Reading a nanobody interface: worked problems on a bacterial peptidase domain

The target is a Peptidase M23 domain-containing protein from Bacteria, and the chain used here may be one domain of it. Peptidases of this family typically use a metal ion to cut the peptides of bacterial cell walls.

Target sequence: MGKNILQSPTGQGVRVDNMGDGHYGAQRNRNGHTYPHKGVDFLCKPGQSVVSPISGTITRLARPYSKGPYSGCVIENKKIKIKMFYVDVPPQAAGKAVFRGEHIGIAQDISLKYGREMKPHIHMQVERVDPELLLQEGL

The binder is a nanobody, a single antibody domain with three variable loops (CDR1 to CDR3).

Starting binder sequence: QVQLQESGGGLVQPGGSLRLSCAASGSISNVKAMGWYRQPPGKQREWVATILSNGKLNYADSVKGRFAISRDNAKNTVYLQMNDLKPEDTAVYYCNAFTRYSTSWGQGTQVTVSS

This is the structural model for those sequences.
């Protein structure tokens, strides 16, 4: 019997709206170039708590764009590395340990960049996973 | 850097109301958001409500329509009006300030909803 390895960072579902499908692998188009979505977009309410999907360390802050107000972080342990965008994480959090489900920051409003048809969400991406983590006891 | 003091907790019957207060002091000009969180017995701390520096409000679904967050800028105080209280609202309630540098927490105030 398996259990969820990751906790939802927002406790809400996956984004699907007129601007796109937030599921992993969904088609994206940027400047005429198509590519698969490399993460999952979890719905959020701007300013809500965003929690860590895993126990680990916030190893750095991260930016989804070269300019602008949007930010995020990388959280990792020996088994898994997660990158998240559209979460405001205070700079002093870099280097700190966190538990799965612990508050790490607040949700930003990406709809302000792309318009109201795109529901606010947190992008979460698995950067690295030990395949043995996916082999649950009792399979 | 930001000091937070909660008050207003107590014992109340189901259906009752309480108003929590959170007074902020210190480096308050750096605050981006203030909010309320709660930790029910034996559970992790969970988000309740946020007021952003631009005045936008958001609530967890479990309290929407029953709780109202507000702010008095002159007093540097954030409030949580809690109406139609239910036994599952029993928790230690924490005030939170999210600044450009860090997160600050109050020490908590107990709310108990029991007949």
């Amino acid at each position: 019997m398996g259990k969820n390895i990751l906790q939802s960072p927002t406790g809400q579902g996956v984004r699907v709206d007129n601007m796109g499908d937030g599921h992993y692998g969904a088609q994206r188009n940027r400047n005429g170039h198509t590519y698969p979505h490399k993460g999952v977009d979890f719905l959020c309410k701007p300013g809500q708590s965003v929690v860590s999907p895993i126990s680990g360390t916030i190893t750095r802050l991260a930016r989804p764009y070269s300019k602008g107000p949007y930010s995020g972080c990388v959280i990792e342990n020996k088994k898994i590395k997660i990158k998240m965008f559209y979460v405001d994480v205070p700079p002093q959090a870099a280097g700190k340990a966190v538990f799965r489900g612990e508050h790490i920051g607040i949700a930003q409003d990406i709809s302000l960049k792309y318009g109201r048809e795109m529901k606010p969400h947190i992008h979460m991406q698995v950067e690295r996973v030990d395949p043995e983590l996916l082999l649950q006891e009792g399979l | 850097q930001v000091q937070l003091q909660e008050s207003g907790g107590g014992l109340v019957q189901p259906g009752g109301s309480l108003r929590l207060s959170c007074a902020a002091s210190g480096s308050i000009s750096n605050v981006k958001a203030m909010g309320w969180y709660r930790q029910p017995p034996g559970k992790q701390r969970e988000w309740v409500a946020t007021i952003l520096s631009n005045g936008k409000l958001n609530y967890a679904d479990s309290v929407k329509g029953r709780f109202a967050i507000s702010r008095d800028n002159a007093k540097n105080t954030v409030y949580l009006q809690m109406n139609d209280l239910k036994p599952e609202d029993t928790a230690v309630y924490y005030c939170n300030a999210f600044t450009r540098y860090s997160t600050s927490w109050g020490q908590g105030t107990q709310v108990t909803v029991s007949s």

Residues are numbered sequentially along each chain shown, not by an antibody scheme. The site on the target combines strand residues (Gly47, Gln48, Ser49, Gly105, Ile106) with loops and a short helical stretch (Pro90 to Gln92). It offers acids at Asp88 and Asp109, a base at Lys45, and a flat, mostly uncharged patch around Pro90.

In the starting model, binder Lys32 and Lys56 form salt bridges with target Asp88 and Asp109, and binder Asp61 pairs with target Lys45. CDR2 residues Thr50 and Asn58 hydrogen-bond through their side chains to the target backbone at Gly47 and Pro46. In CDR3, Phe98 lies against Asp88, Val89, Pro90 and Ile106. Framework residues Tyr37, Trp47 and Trp105 add aromatic surface.

None of the effects below has been measured; structures and outcomes alike are computed predictions. In each problem, one or two edits are made to the best design so far, called the reference.

Start with CDR3. Arg100 of the binder makes only slight contact with target Pro91. What happens with Arg100Trp, which swaps a long charged chain for a bulky aromatic one?

Result: The variant is expected to be a much weaker binder, and the reference stands. The model finds no trustworthy placement for it, so there are no new contacts to read. The bulk of tryptophan may be hard to fit here.

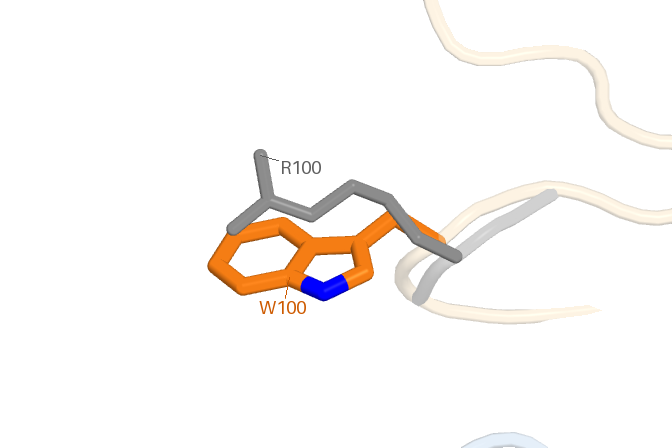
Arg100Trp, laid onto the earlier design's pose, with the old side chain gray and the new one orange; no target residue is close enough to be drawn. In every panel, a dashed line is a polar contact in that particular model; the text follows the consensus of the predictions, so the two can differ.

Next, two edits together: Ala33Leu in CDR1 and Asn58Leu in CDR2. Ala33 just reaches target Ile106, while Asn58 rests against Lys45 and hydrogen-bonds to the backbone of Pro46. Does more greasy surface help?

Result: This variant is expected to be a much weaker binder, so the reference is unchanged. Again no pose can be trusted. Leucine cannot replace asparagine's side-chain hydrogen bond, a likely cost, but the two edits are not separated.

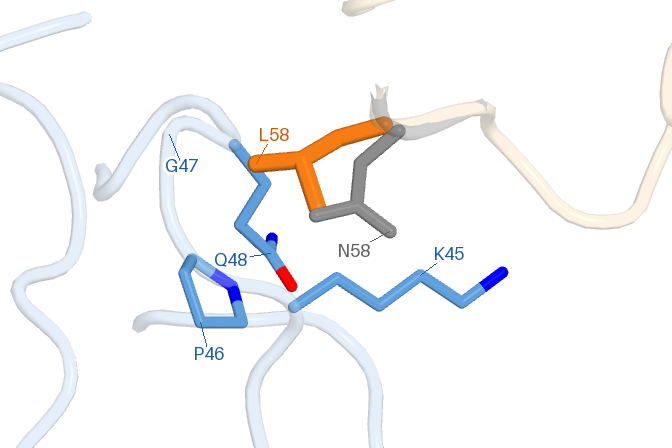
Asn58Leu, laid onto the earlier design's pose, near target Lys45, Pro46, Gly47 and Gln48.

Thr103, late in CDR3, lightly touches target Pro90 and His103. What does Thr103Asp do by putting a negative charge there?

Result: It is expected to be a much weaker binder and is not carried forward. The model gives no reliable pose. A plausible reason is that a charged group is poorly served beside proline.

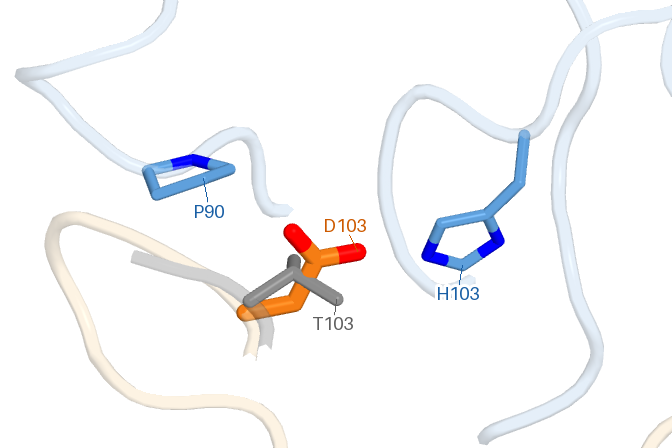
Thr103Asp, laid onto the earlier design's pose, near target Pro90 and His103.

Its neighbor Ser102 is small and has only marginal contact with target Pro90 and Gln92. Can Ser102Trp turn that into a broad aromatic contact?

Result: The prediction is a much weaker binder, and the reference remains. No dependable placement emerges, so the hoped-for contact cannot be claimed. The jump from serine to the largest side chain may be too much for this loop.

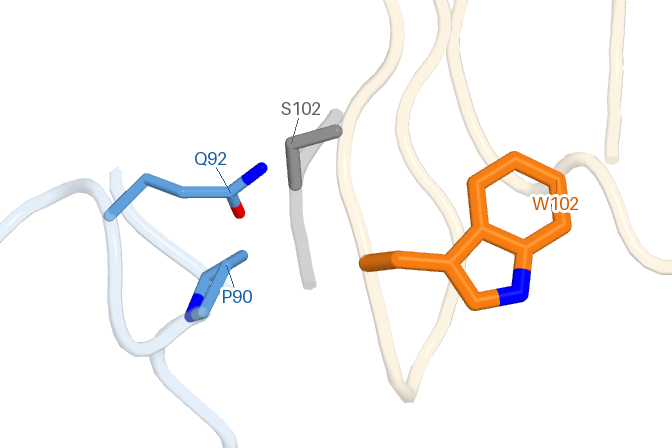
Ser102Trp near target Pro90 and Gln92.

Now a gentler pair: Arg100Gln and Ser102Asn. The first removes a charge near target Pro91, and the second slightly enlarges a polar residue near Pro90 and Gln92. Is so modest a change noticeable?

Result: Yes. The variant is expected to be a stronger binder and becomes the new reference. Yet both residues still make the same light contacts as before, so the contacts do not explain the gain, nor can it be assigned to either edit.

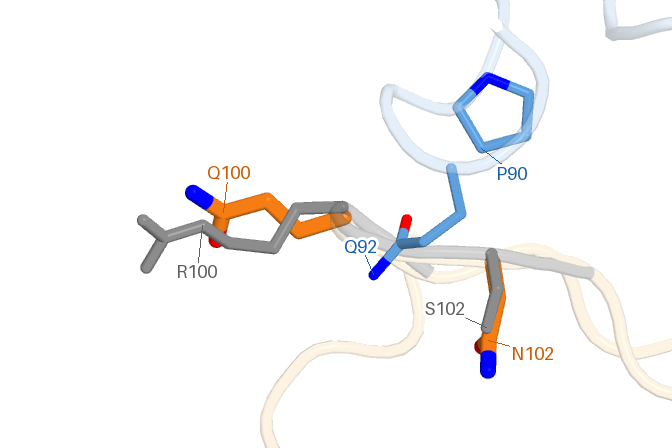
Ser102Asn and Arg100Gln near target Pro90 and Gln92.

Consider Lys56Tyr in CDR2 with Tyr101Lys in CDR3. Lys56 holds a salt bridge with target Asp109; Tyr101 skims Pro90, Pro91 and Gln92. What follows from moving the charge and the aromatic ring?

Result: The variant is expected to be a weaker binder, and the reference stays. The binder adopts a different pose, in which Tyr56 hydrogen-bonds to Gln7 and the backbone of Ser8 and lies against Thr10 and Gly11, while Lys101 has no steady partner. Loss of the Asp109 salt bridge probably hurts, though the edits and the shifted pose are entangled.

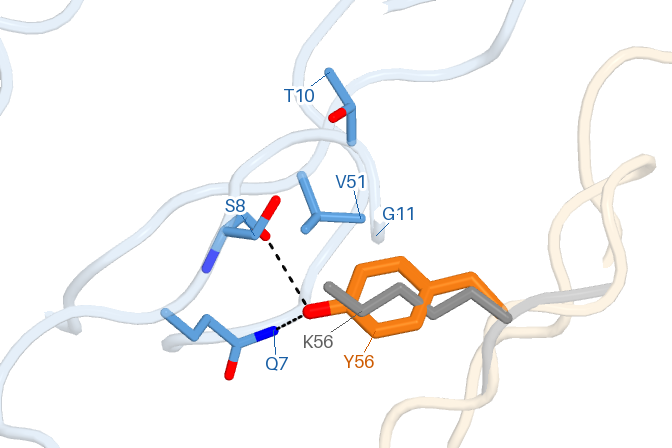
Lys56Tyr, with the old binder laid onto the new pose, near target Gln7, Ser8, Thr10, Gly11 and Val51.

Return to Asn58, with its contact at Lys45 and its hydrogen bond to the Pro46 backbone. Try Asn58Asp together with Asn102Ser, which restores the starting residue beside Pro90 and Gln92. Might the acid profit from nearby Lys45?

Result: It is expected to be a much weaker binder, leaving the reference in place. No pose is reliable, so a new charge pair with Lys45 has no support. Asparagine's amide may simply suit this spot better than an acid, but the second edit clouds the case.

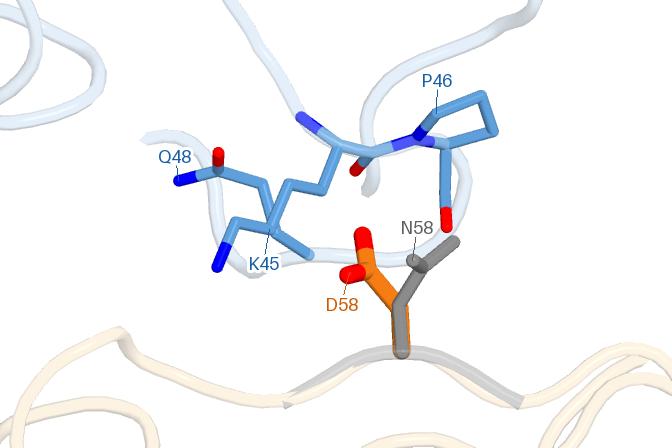
Asn58Asp, laid onto the earlier design's pose, near target Lys45, Pro46 and Gln48.

The same two positions are edited again, as Asn58Ser and Asn102Asp. Serine is polar but short; aspartate brings a charge close to Pro90 and Gln92. Can this combination keep what the asparagines provide?

Result: The variant is expected to be a much weaker binder, and the reference holds. Once more the model settles on nothing trustworthy. Serine may be too short to replace Asn58, and the charge at 102 may be unwelcome; the pair cannot tell these apart.

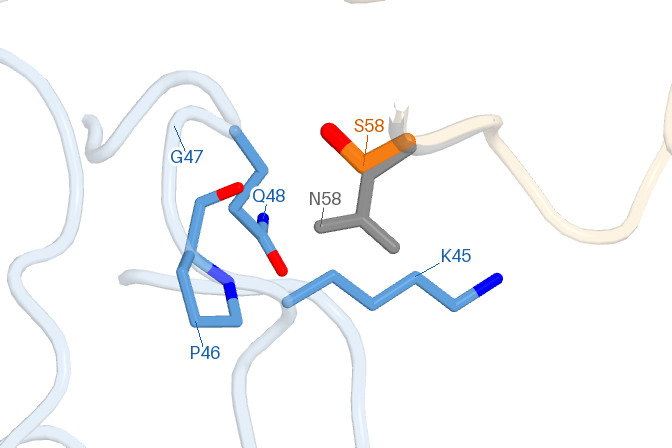
Asn58Ser, laid onto the earlier design's pose, near target Lys45, Pro46, Gly47 and Gln48.

What if Asn58 becomes a longer acid while a key CDR3 ring is removed? The edits are Asn58Glu and Phe98Leu. In the reference, Phe98 lies against target Asp88, Val89, Pro90, Gly105 and Ile106.

Result: A much weaker binder is expected, so nothing changes in the reference. There is no credible pose to inspect. Leucine lacks the aromatic ring and glutamate adds charge; either could contribute.

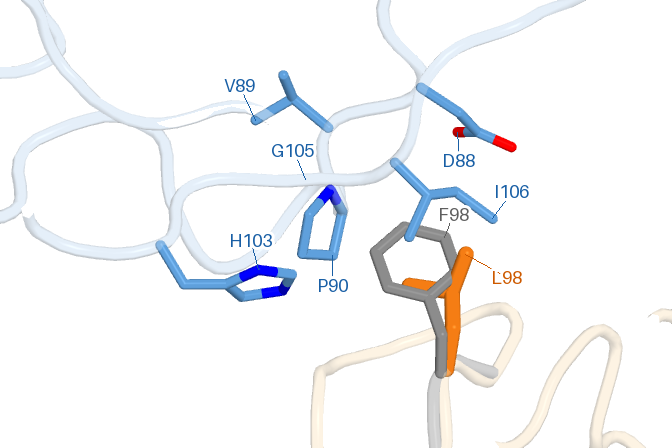
Phe98Leu, laid onto the earlier design's pose, near target Asp88, Val89, Pro90, His103, Gly105 and Ile106.

Position 102 now holds asparagine, which grazes target Pro90 and Gln92. How does a single edit to a mid-sized aromatic, Asn102Tyr, fare?

Result: This is expected to be a stronger binder and becomes the new reference. Tyr102 now lies against Gln92, and neighboring Tyr101 gains a backbone-to-backbone hydrogen bond with the same target residue. The added aromatic surface probably helps.

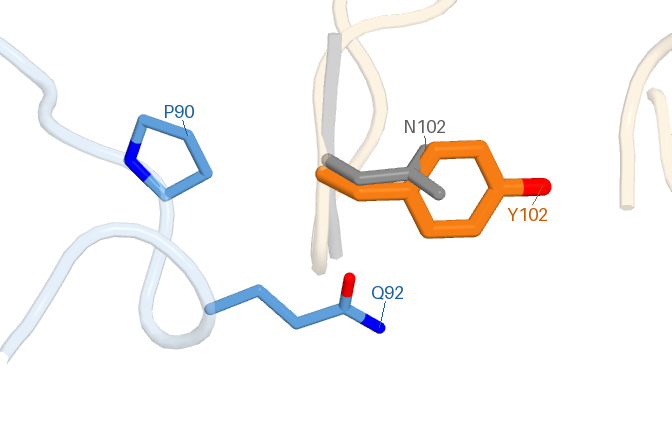
Asn102Tyr near target Pro90 and Gln92.

Take Tyr59Gln and Phe98Tyr together. Tyr59 hydrogen-bonds to target Lys45 through its backbone; Phe98 fills the space by Asp88, Val89, Pro90, Gly105 and Ile106. Is a hydroxyl on the ring an advantage?

Result: Despite a new hydrogen bond, the variant is expected to be a much weaker binder, and the reference stays. Gln59 keeps the backbone bond to Lys45. Tyr98 bonds to target His103 and touches Pro90, Gly105 and Ile106, but no longer Asp88 or Val89. That lost contact may matter, as may the missing Tyr59 side chain.

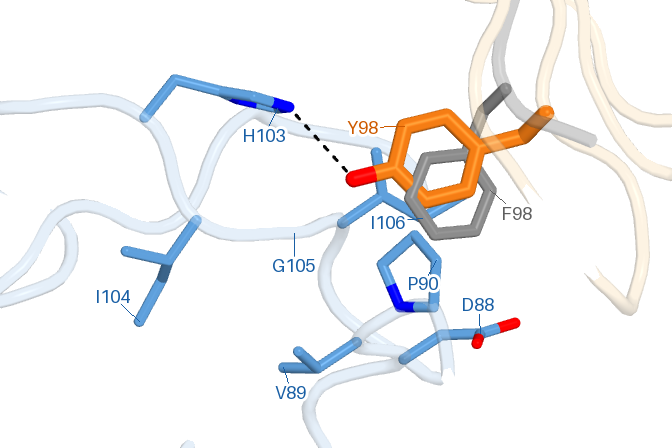
Phe98Tyr near target Asp88, Val89, Pro90, His103, Ile104, Gly105 and Ile106.

How much does the Tyr102 side chain matter? Tyr102Ala cuts it back to a methyl group, where the ring had rested against target Gln92.

Result: The variant is expected to be a weaker binder and is set aside. Ala102 has only faint contact with Pro90 and Gln92, and the Tyr101 backbone bond to Gln92 disappears. Lost aromatic surface is the likely reason.

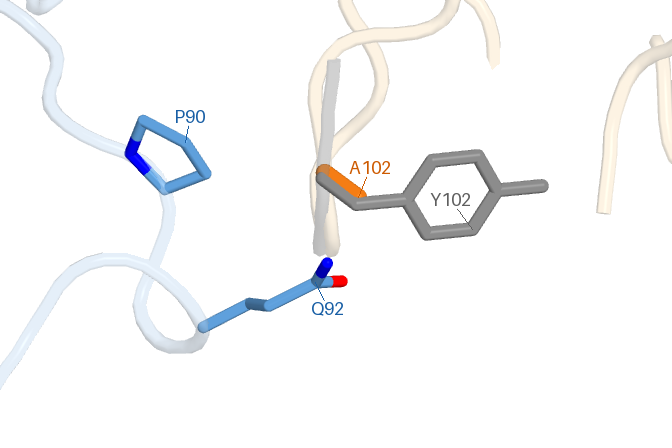
Tyr102Ala near target Pro90 and Gln92.

Next come Phe98Met and Tyr101His. Phe98 has the broad contact described above, and Tyr101 meets Gln92 through its backbone. Can a flexible, greasy chain stand in for the ring?

Result: The variant is expected to bind about as well as the reference, which is kept. Met98 still touches Asp88, Pro90 and Ile106, and His101 retains the backbone bond. Methionine may preserve enough nonpolar contact, although an offsetting effect from position 101 cannot be excluded.

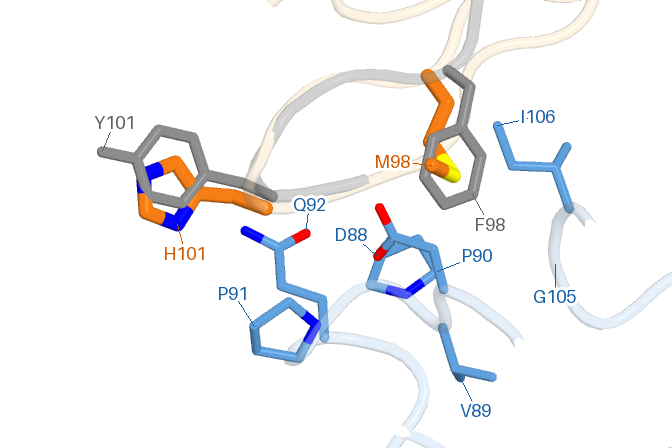
Phe98Met and Tyr101His near target Asp88, Val89, Pro90, Pro91, Gln92, Gly105 and Ile106.

Would an acid serve in place of Tyr102, which lies against target Gln92? The edit is Tyr102Glu.

Result: It is expected to be a much weaker binder, and the reference is retained. Glu102 scarcely meets Pro90 and Gln92, and the Tyr101 backbone bond is again lost. The drop is larger than with alanine, which suggests that the charge adds its own penalty.

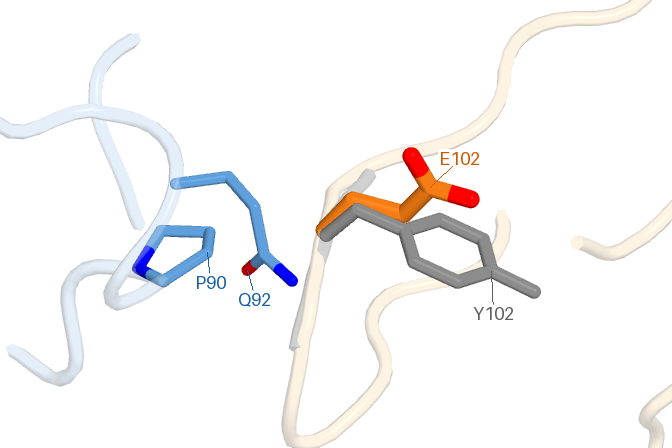
Tyr102Glu near target Pro90 and Gln92.

Phe98 sits near an acid, Asp88, as well as nonpolar Val89, Pro90 and Ile106. What does Phe98His do, keeping an aromatic ring but making it polar?

Result: The variant is expected to be a much stronger binder and becomes the new reference. His98 hydrogen-bonds to Asp88 while still lying against Asp88, Pro90 and Ile106. A ring that is both polar and flat plausibly suits this mixed pocket.

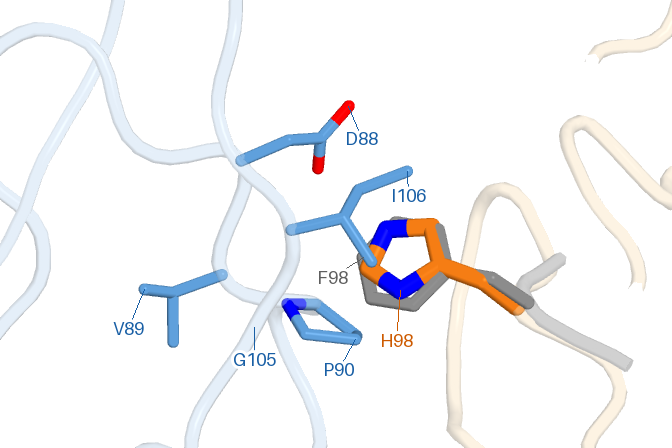
Phe98His near target Asp88, Val89, Pro90, Gly105 and Ile106.

Thr103 makes slight contact with target Pro90 and His103. What does the small trim Thr103Ser change?

Result: Very little: it is expected to match the reference, which stays. Ser103 still brushes Pro90 but not His103. The lost methyl group had little contact to give up.

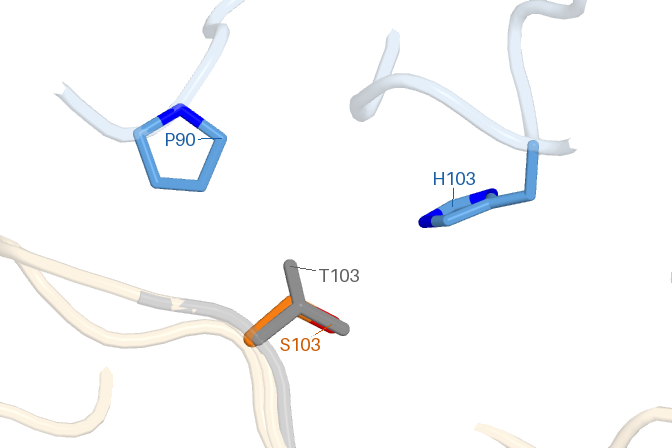
Thr103Ser near target Pro90 and His103.

Tyr101 bonds to target Gln92 through its backbone. Does a larger ring, Tyr101Trp, add anything?

Result: The variant is expected to be no better or worse a binder to any clear degree, so the reference is kept. Trp101 retains the backbone bond and gains contact with Pro91. The extra surface seems to bring little net benefit, and the contacts do not say why.

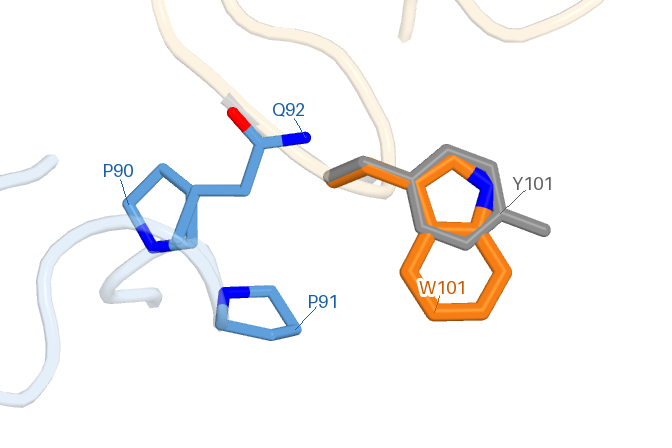
Tyr101Trp near target Pro90, Pro91 and Gln92.

Finally, Asn58Asp is paired with Tyr102His. Asn58 touches Lys45 and bonds to the Pro46 backbone; Tyr102 rests against Gln92. Can an acid beside Lys45 and a smaller ring beside Gln92 do as well?

Result: The variant is expected to be a much weaker binder, and the reference remains. Asp58 still touches Lys45 but loses the bond to Pro46, while His102 keeps its contact with Gln92. The lost hydrogen bond is a reasonable suspect, though the paired edit leaves some doubt.

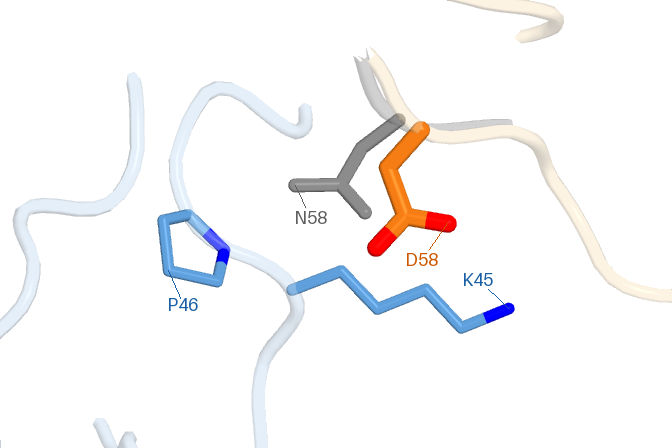
Asn58Asp near target Lys45 and Pro46.

The best design overall is therefore the one carrying Phe98His, Arg100Gln and Ser102Tyr relative to the start. It is expected to be a much stronger binder than the starting design.

Final binder sequence: QVQLQESGGGLVQPGGSLRLSCAASGSISNVKAMGWYRQPPGKQREWVATILSNGKLNYADSVKGRFAISRDNAKNTVYLQMNDLKPEDTAVYYCNAHTQYYTSWGQGTQVTVSS

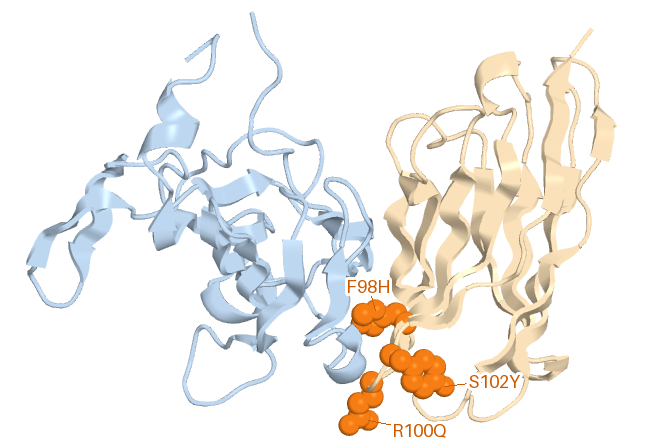
The whole final complex, with the target pale blue, the binder pale orange, and the side chains that differ from the start shown as orange spheres.

What, then, does this target want from a binder? The predictions favor a polar aromatic residue at binder position 98. Histidine, which reaches Asp88, is the clearest single improvement; tyrosine and leucine appear only in much weaker paired variants, and methionine in a paired variant that holds level. At position 102 they favor tyrosine against Gln92: alanine is weaker and glutamate much weaker, while tryptophan fails in the starting background, so aromatic size alone is no guarantee.

At position 58, asparagine looks worth keeping for its bond to the Pro46 backbone. Leucine, serine, aspartate and glutamate all accompany large predicted losses, but always beside a second edit. Lysine at 56 suits Asp109, with similar doubt. The salt bridges from Lys32 to Asp88 and from Asp61 to Lys45 persist in the final model but are never tested by edits.

Position 101 tolerates tryptophan, and apparently histidine, perhaps because its main contact runs through the backbone. Position 103 accepts serine but not aspartate. At position 100, glutamine is acceptable in company with asparagine at 102, whereas tryptophan is not favored. Overall, the predictions advise against acids at 102 and 103, against abrupt bulk at 100, and against trading away the polar contacts of CDR2.